# Designing an antibody Fv against a CbtA family toxin

The target is a TA system toxin of the CbtA family, from Enterobacteriaceae.

Target sequence: MKNDPVNPVPSGPASVDETDAWQRLLSCLLEQHFGLKLADTPFTDREVIREYIEAGIPLTDAVNFMVDRLGLVRISGTPYHWQEQTSYISAMDILEAMRAMDM

Starting binder, numbered sequentially along each chain: VH: EVQLVESGGGLVQPGGSLRLSCAASGFTISSHTIHWVRQAPGKGLEWVAYINPKRDSKSYADSVKGRFTISADTSKNTAYLQMNSLRAEDTAVYYCARDIKFPFGGTILFYWGQGTLVTVSS VL: DIQMTQSPSSLSASVGDRVTITCRASQSIPYSVAWYQQKPGKAPKLLIYSASYLKSGVPSRFSGSRSGTDFTLTISSLQPEDFATYYCQQYNNGRYTFGQGTKVEIK

All structures and binding outcomes here are computed predictions, not measurements.

## The surface around target Phe65

Problem 1. Light Tyr49, in the framework, hydrogen-bonds to target Asp61 and rests against Phe65. Does Y49L make this a weaker binder?

Solution. Yes, it is predicted to be weaker, so Tyr49 stays. The variant has no reliable pose, so a preference for an aromatic ring here is only a guess.

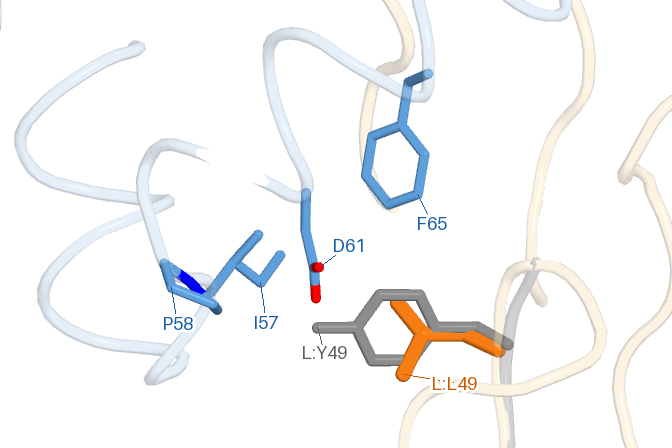
Light Y49L is overlaid on the earlier pose near target Asp61 and Phe65, with the old side chain gray, the new one orange and target residues blue. The close-ups each come from a single predicted structure, whose polar contacts are dashed; the text goes by what most predictions agree on, which may be fewer bonds.

Problem 2. Heavy Phe102, in CDR-H3, contacts target Phe65 and makes a backbone hydrogen bond to Tyr52. In which direction does F102I push binding?

Solution. Sharply upward in the prediction, making this the best design so far. Ile102 keeps the Phe65 contact without the hydrogen bond, while target Glu54 gains packing from heavy Val2 and a salt bridge from heavy Arg98. The smaller side chain may let the binder settle more snugly.

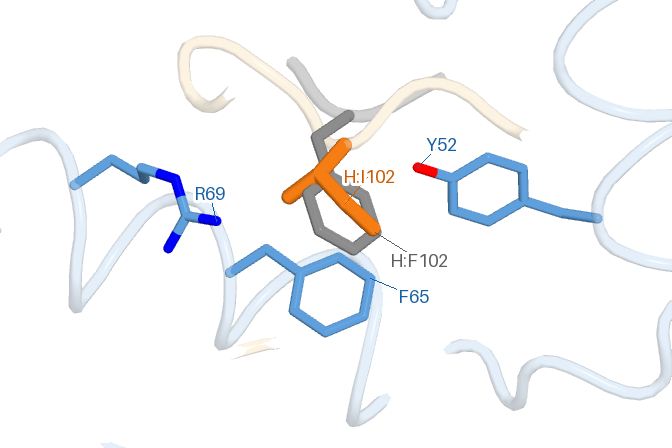
Heavy F102I is shown with target Tyr52, Phe65 and Arg69.

Problem 3. Heavy Phe104, in CDR-H3, lies against target Pro42, Met66, Arg69 and Leu70. Does F104H improve binding, or is it a liability?

Solution. It is a predicted liability and is dropped. Histidine reaches only Arg69 and Leu70, and its smaller, polar ring probably suits this largely hydrophobic patch less well.

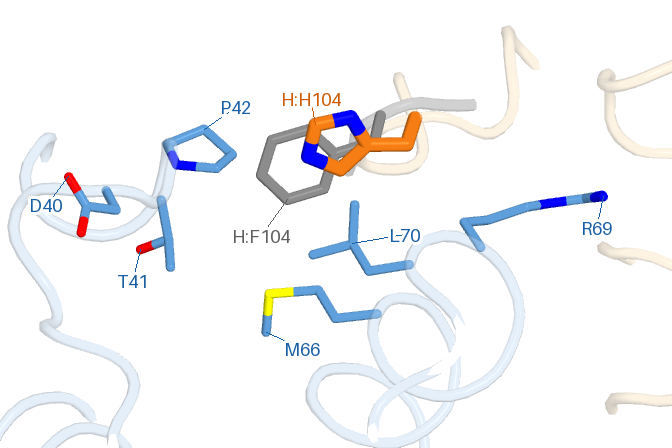
Heavy F104H is shown with target Pro42, Met66, Arg69 and Leu70.

## The charged edges

Problem 4. Heavy Arg98, in CDR-H3, forms salt bridges with target Glu51 and Glu54. Light Leu54, in CDR-L2, grazes target Asp61. How does binding shift, if at all, with heavy R98L plus light L54F?

Solution. Predicted binding shifts far downward, and both are discarded. Leu98 only brushes target Ala55, and Phe54 still grazes Asp61. The pose moves, exchanging contacts elsewhere. The lost salt bridges are the likeliest cause, though neither mutation is tested alone.

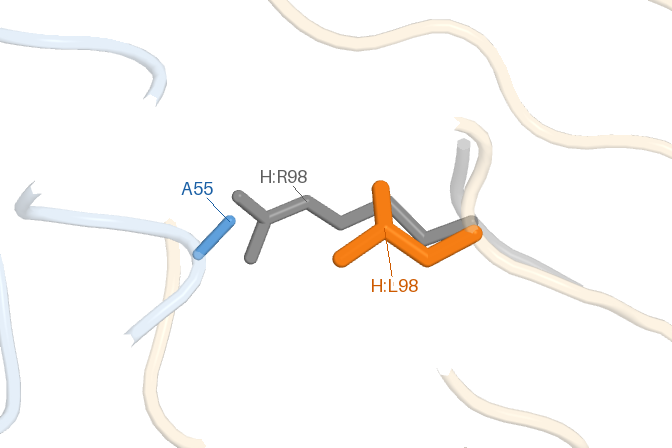
Heavy R98L is shown near target Ala55, with the old binder overlaid on the new pose.

Problem 5. In CDR-L1, light Pro30 has no stable target contact, and light Ser32 skims target Arg69. Does P30D with S32D sacrifice binding strength?

Solution. No, predicted strength improves, and this becomes the best design so far. Both aspartates form salt bridges with Arg69, which probably explains the gain. Heavy Pro103 also picks up target Tyr52, while light Tyr49 loses its hydrogen bond to target Asp61.

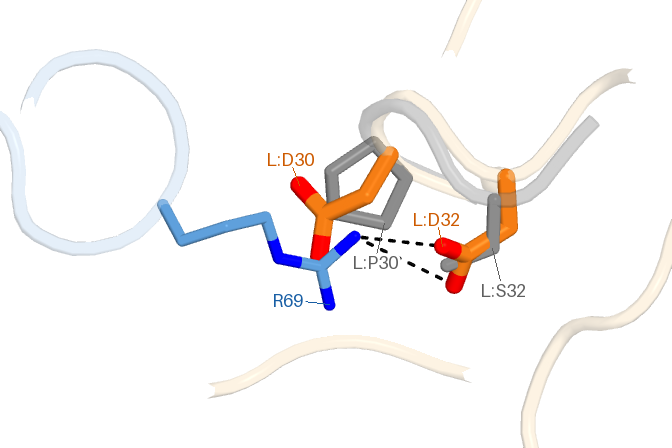
Light P30D and S32D are shown with target Arg69.

Problem 6. Heavy Ser31, in CDR-H1, makes no lasting target contact. Judge S31K: does binding drop?

Solution. No, modelled binding holds about steady, and Ser31 stays. Lysine only grazes target Glu47, apparently too loosely for the opposite charges to help.

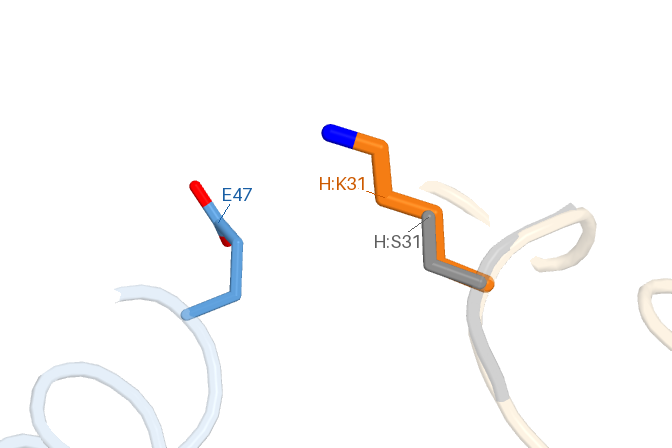
Heavy S31K is shown with target Glu47.

## CDR-H3 and the neighbouring loops

Problem 7. Heavy Phe104 covers target Pro42, Met66, Arg69 and Leu70, while light Tyr31, in CDR-L1, leans on target Asp68. Does heavy F104A with light Y31R make a weaker binder?

Solution. Yes, a far weaker one in the prediction, so neither is kept. Arg31 contacts Asp68 and adds a salt bridge, but Ala104 holds only Arg69, through packing and a backbone hydrogen bond. Lost hydrophobic contact probably hurts, and removing the tyrosine may too.

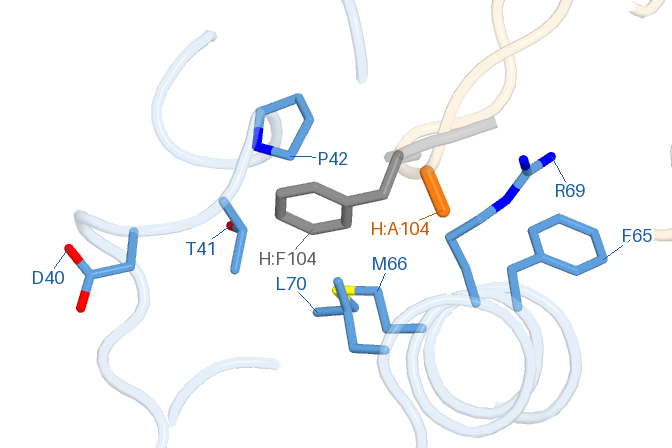
Heavy F104A is shown with target Pro42, Phe65, Met66, Arg69 and Leu70.

Problem 8. Heavy Phe110, in CDR-H3, touches target Ala55 and Ile57, and light Tyr49 touches target Phe65. In which direction does heavy F110W with light Y49H push binding?

Solution. Predicted binding stays roughly put, and the pair is not adopted. Both new rings keep these contacts, suggesting some tolerance for other aromatics.

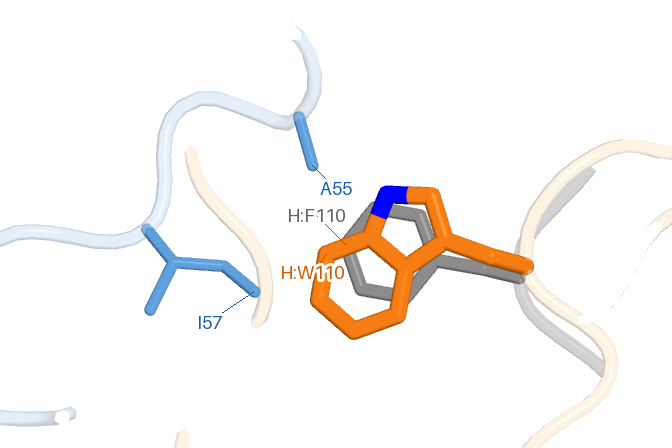
Heavy F110W is shown with target Ala55 and Ile57.

Problem 9. Heavy Ile100, in CDR-H3, contacts target Glu51 and Ile57. Light Tyr53, in CDR-L2, lies across target Asp61, Asn64 and Phe65, hydrogen-bonding to Asp68 and the Asn64 backbone. Does heavy I100W with light Y53Q improve binding, or is it a liability?

Solution. It is a large predicted liability and is discarded. No dependable pose emerges, so contacts cannot explain it. Tryptophan may crowd the interface, glutamine may fail to replace the tyrosine, or both.

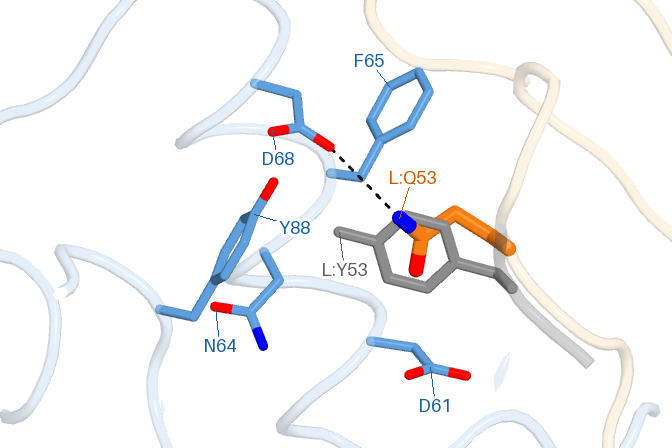
Light Y53Q is shown with target Asp61, Asn64, Phe65 and Asp68.

Problem 10. Heavy Gly26, in CDR-H1, has no stable contact, and heavy Tyr111, in CDR-H3, brushes target Glu54 and Ala55. How does binding shift, if at all, with G26N plus Y111W?

Solution. Computed binding hardly shifts, and neither is kept. Asn26 skims Glu54 and Trp111 rests on Ala55, contacts that seem too peripheral to matter.

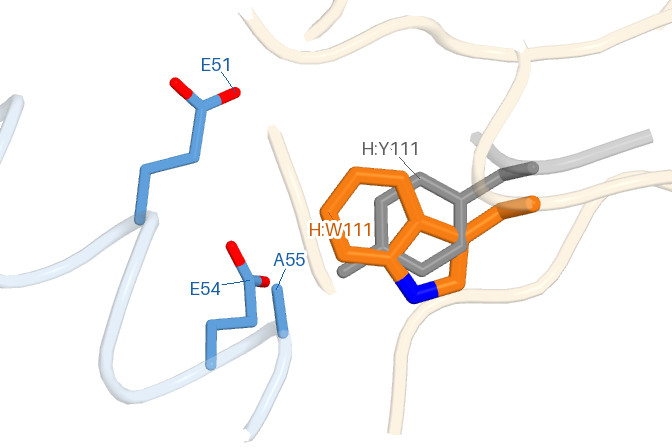
Heavy Y111W is shown with target Glu51, Glu54 and Ala55.

Problem 11. Light Ser56, in CDR-L2, grazes target Ala55 and Gly56, while heavy Phe104 covers the patch around target Met66. Does heavy F104A with light S56I sacrifice binding strength?

Solution. Yes, predicted strength falls, and the pair is dropped. Ile56 settles against Gly56, and light Tyr49 regains its hydrogen bond to target Asp61, but Ala104 again holds only target Arg69. The uncovered patch probably outweighs those gains.

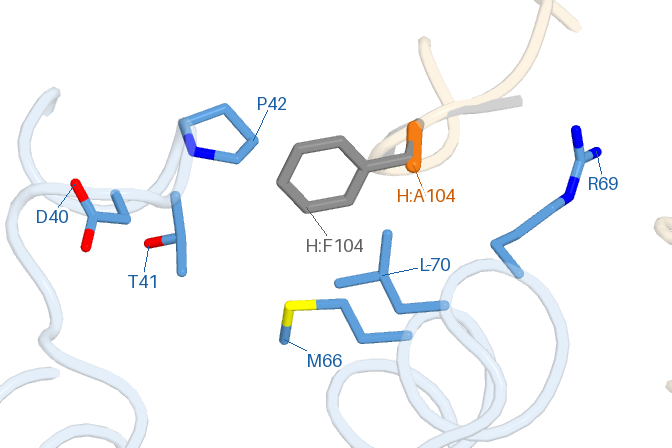
Heavy F104A is shown with target Pro42, Met66, Arg69 and Leu70.

## The light chain at target Asp68 and Arg69

Problem 12. Light Asp30 and Asp32 both form salt bridges with target Arg69. Judge D30G with D32S: does binding drop?

Solution. Yes, modelled binding drops, so the aspartates stay. Gly30 loses contact, while Ser32 hydrogen-bonds to Arg69. A neutral hydrogen bond seems a poor substitute for charge pairing.

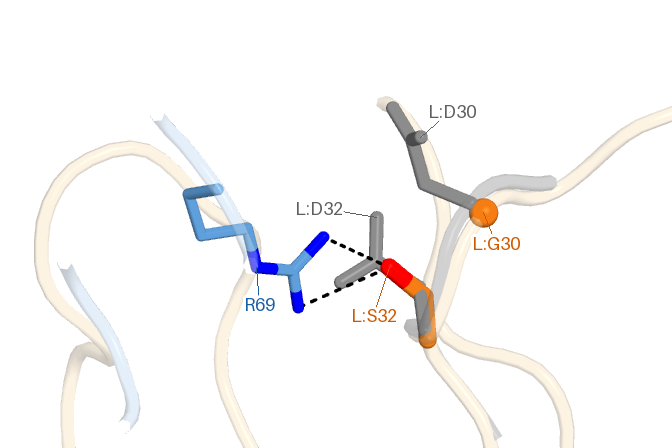
Light D30G and D32S are shown with target Arg69.

Problem 13. Light Tyr53 spans target Asp61, Asn64 and Phe65, with hydrogen bonds to Asp68 and the Asn64 backbone. Does Y53H make a weaker binder?

Solution. Yes, it is predicted to be weaker, and Tyr53 stays. Histidine retains Asp61 and Phe65 but neither hydrogen bond, probably because it lacks the reach of tyrosine's hydroxyl. A restored bond from light Tyr49 to Asp61 does not compensate.

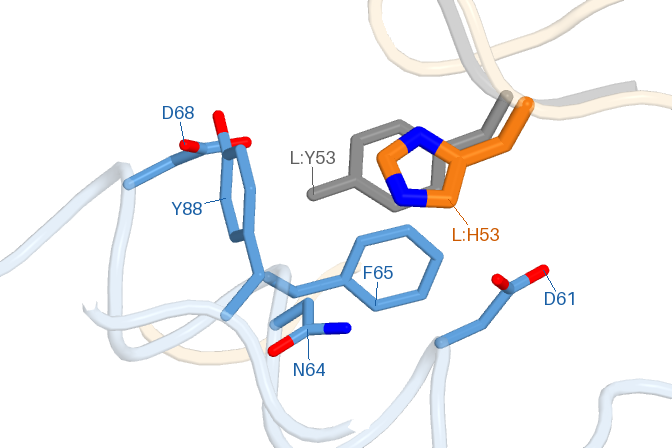
Light Y53H is shown with target Asp61, Asn64, Phe65 and Asp68.

## The periphery and the patch beside target Arg69

Problem 14. Heavy Gly26 and Phe27, in CDR-H1, have no lasting target contact. In which direction does G26E with F27W push binding?

Solution. Essentially nowhere in the prediction, and neither is adopted. The replacements also fail to engage the target, which likely explains the indifference.

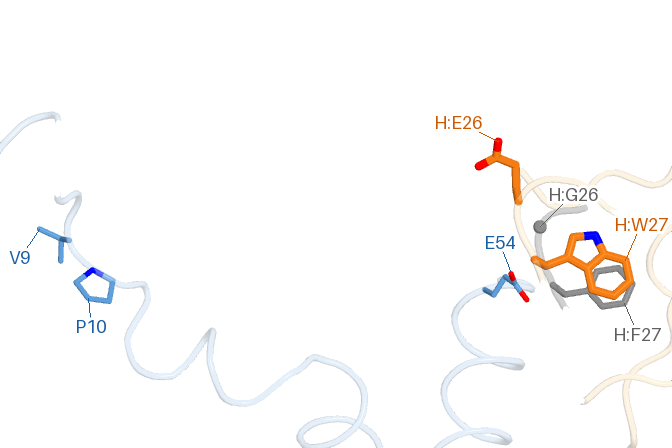
Heavy G26E and F27W are shown with target Val9, Pro10 and Glu54.

Problem 15. Heavy Phe104 sits on target Pro42, Met66, Arg69 and Leu70, and light Asp30 pairs with that arginine. Does heavy F104Y with light D30Y improve binding, or is it a liability?

Solution. It is a predicted liability and is dropped. Tyr104 keeps the packing and adds hydrogen bonds to the target Asp40 backbone and, through its own backbone, to Arg69. Light Tyr49 again bonds to target Asp61. Tyr30, however, merely rests against Arg69, making the lost salt bridge the likelier cause, though the mutations are not separated.

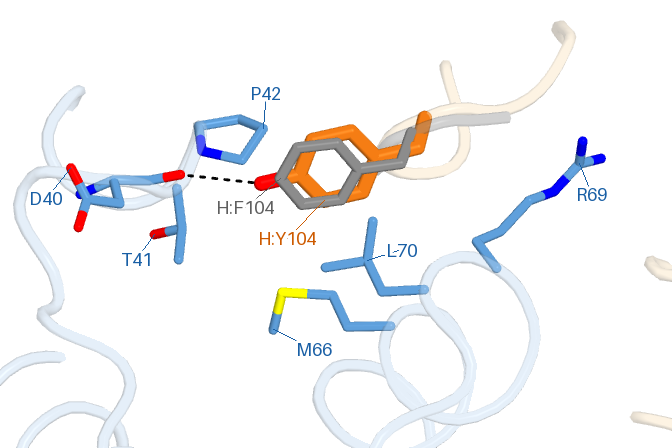
Heavy F104Y is shown with target Asp40, Pro42, Met66, Arg69 and Leu70.

Problem 16. Neither heavy Thr107, in CDR-H3, nor light Val33, in CDR-L1, contacts the target consistently. How does binding shift, if at all, with heavy T107S plus light V33F?

Solution. Predicted binding shifts upward, making this the best design so far. Neither new residue engages the target, so contacts do not explain the gain. An effect on loop shape is possible.

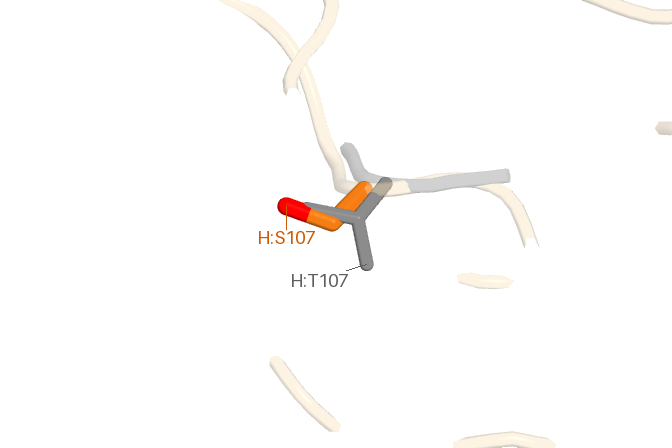
Heavy T107S is shown, with no target residue near enough to draw.

Problem 17. Light Ser56 lightly brushes target Ala55 and Gly56. Does S56G sacrifice binding strength?

Solution. No, predicted strength is roughly preserved, and Ser56 stays. Glycine makes no stable contact, suggesting that the serine contributes little.

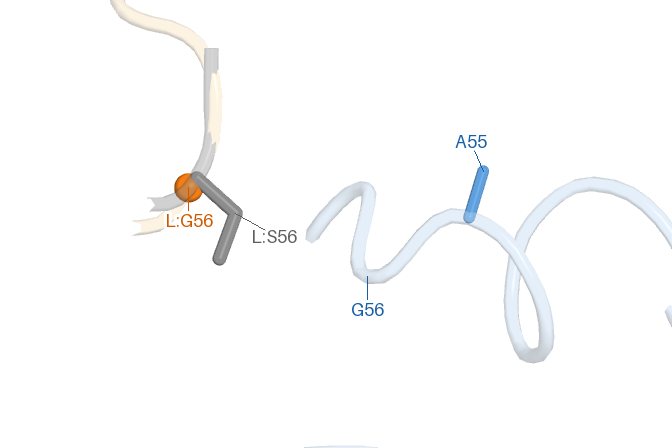
Light S56G is shown with target Ala55 and Gly56.

## The whole interface

The overall best design comes from trial 16 and carries heavy F102I and T107S with light P30D, S32D and V33F. It is predicted to bind far better than the start, with a confidently modelled interface.

Final sequence: VH: EVQLVESGGGLVQPGGSLRLSCAASGFTISSHTIHWVRQAPGKGLEWVAYINPKRDSKSYADSVKGRFTISADTSKNTAYLQMNSLRAEDTAVYYCARDIKIPFGGSILFYWGQGTLVTVSS VL: DIQMTQSPSSLSASVGDRVTITCRASQSIDYDFAWYQQKPGKAPKLLIYSASYLKSGVPSRFSGSRSGTDFTLTISSLQPEDFATYYCQQYNNGRYTFGQGTKVEIK

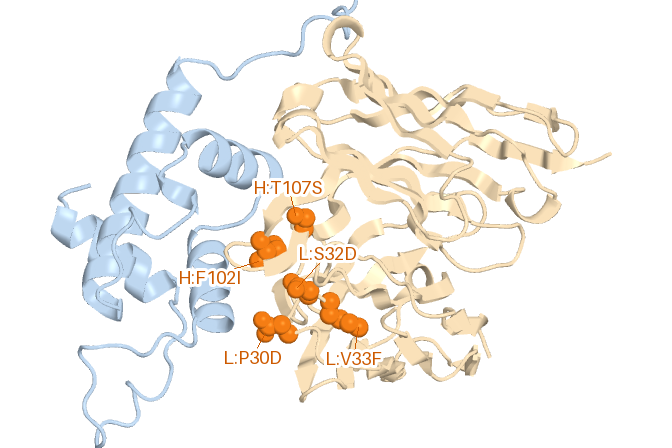
The final complex shows the target in pale blue, the binder in pale orange and side chains that differ from the start as orange spheres.

The predictions favor a hydrophobic CDR-H3 core: heavy Ile102 against target Phe65, and a large ring at heavy 104 over target Pro42, Met66 and Leu70, supported by heavy Ile100, Pro103 and Phe110. Alongside it, they favor an aromatic ring at light 49 and tyrosine at light 53, which both packs and hydrogen-bonds. At the edges they favor complementary charges, with heavy Arg98 facing target Glu51 and Glu54, and light Asp30 and Asp32 facing target Arg69.

They disfavor alanine or histidine at heavy 104, leucine at light 49 and shorter polar residues at light 53. Paired mutations also warn against removing the edge charges and, less certainly, enlarging heavy 100. Peripheral changes mostly do little, although heavy Ser107 and light Phe33 are favored together despite lacking steady target contacts.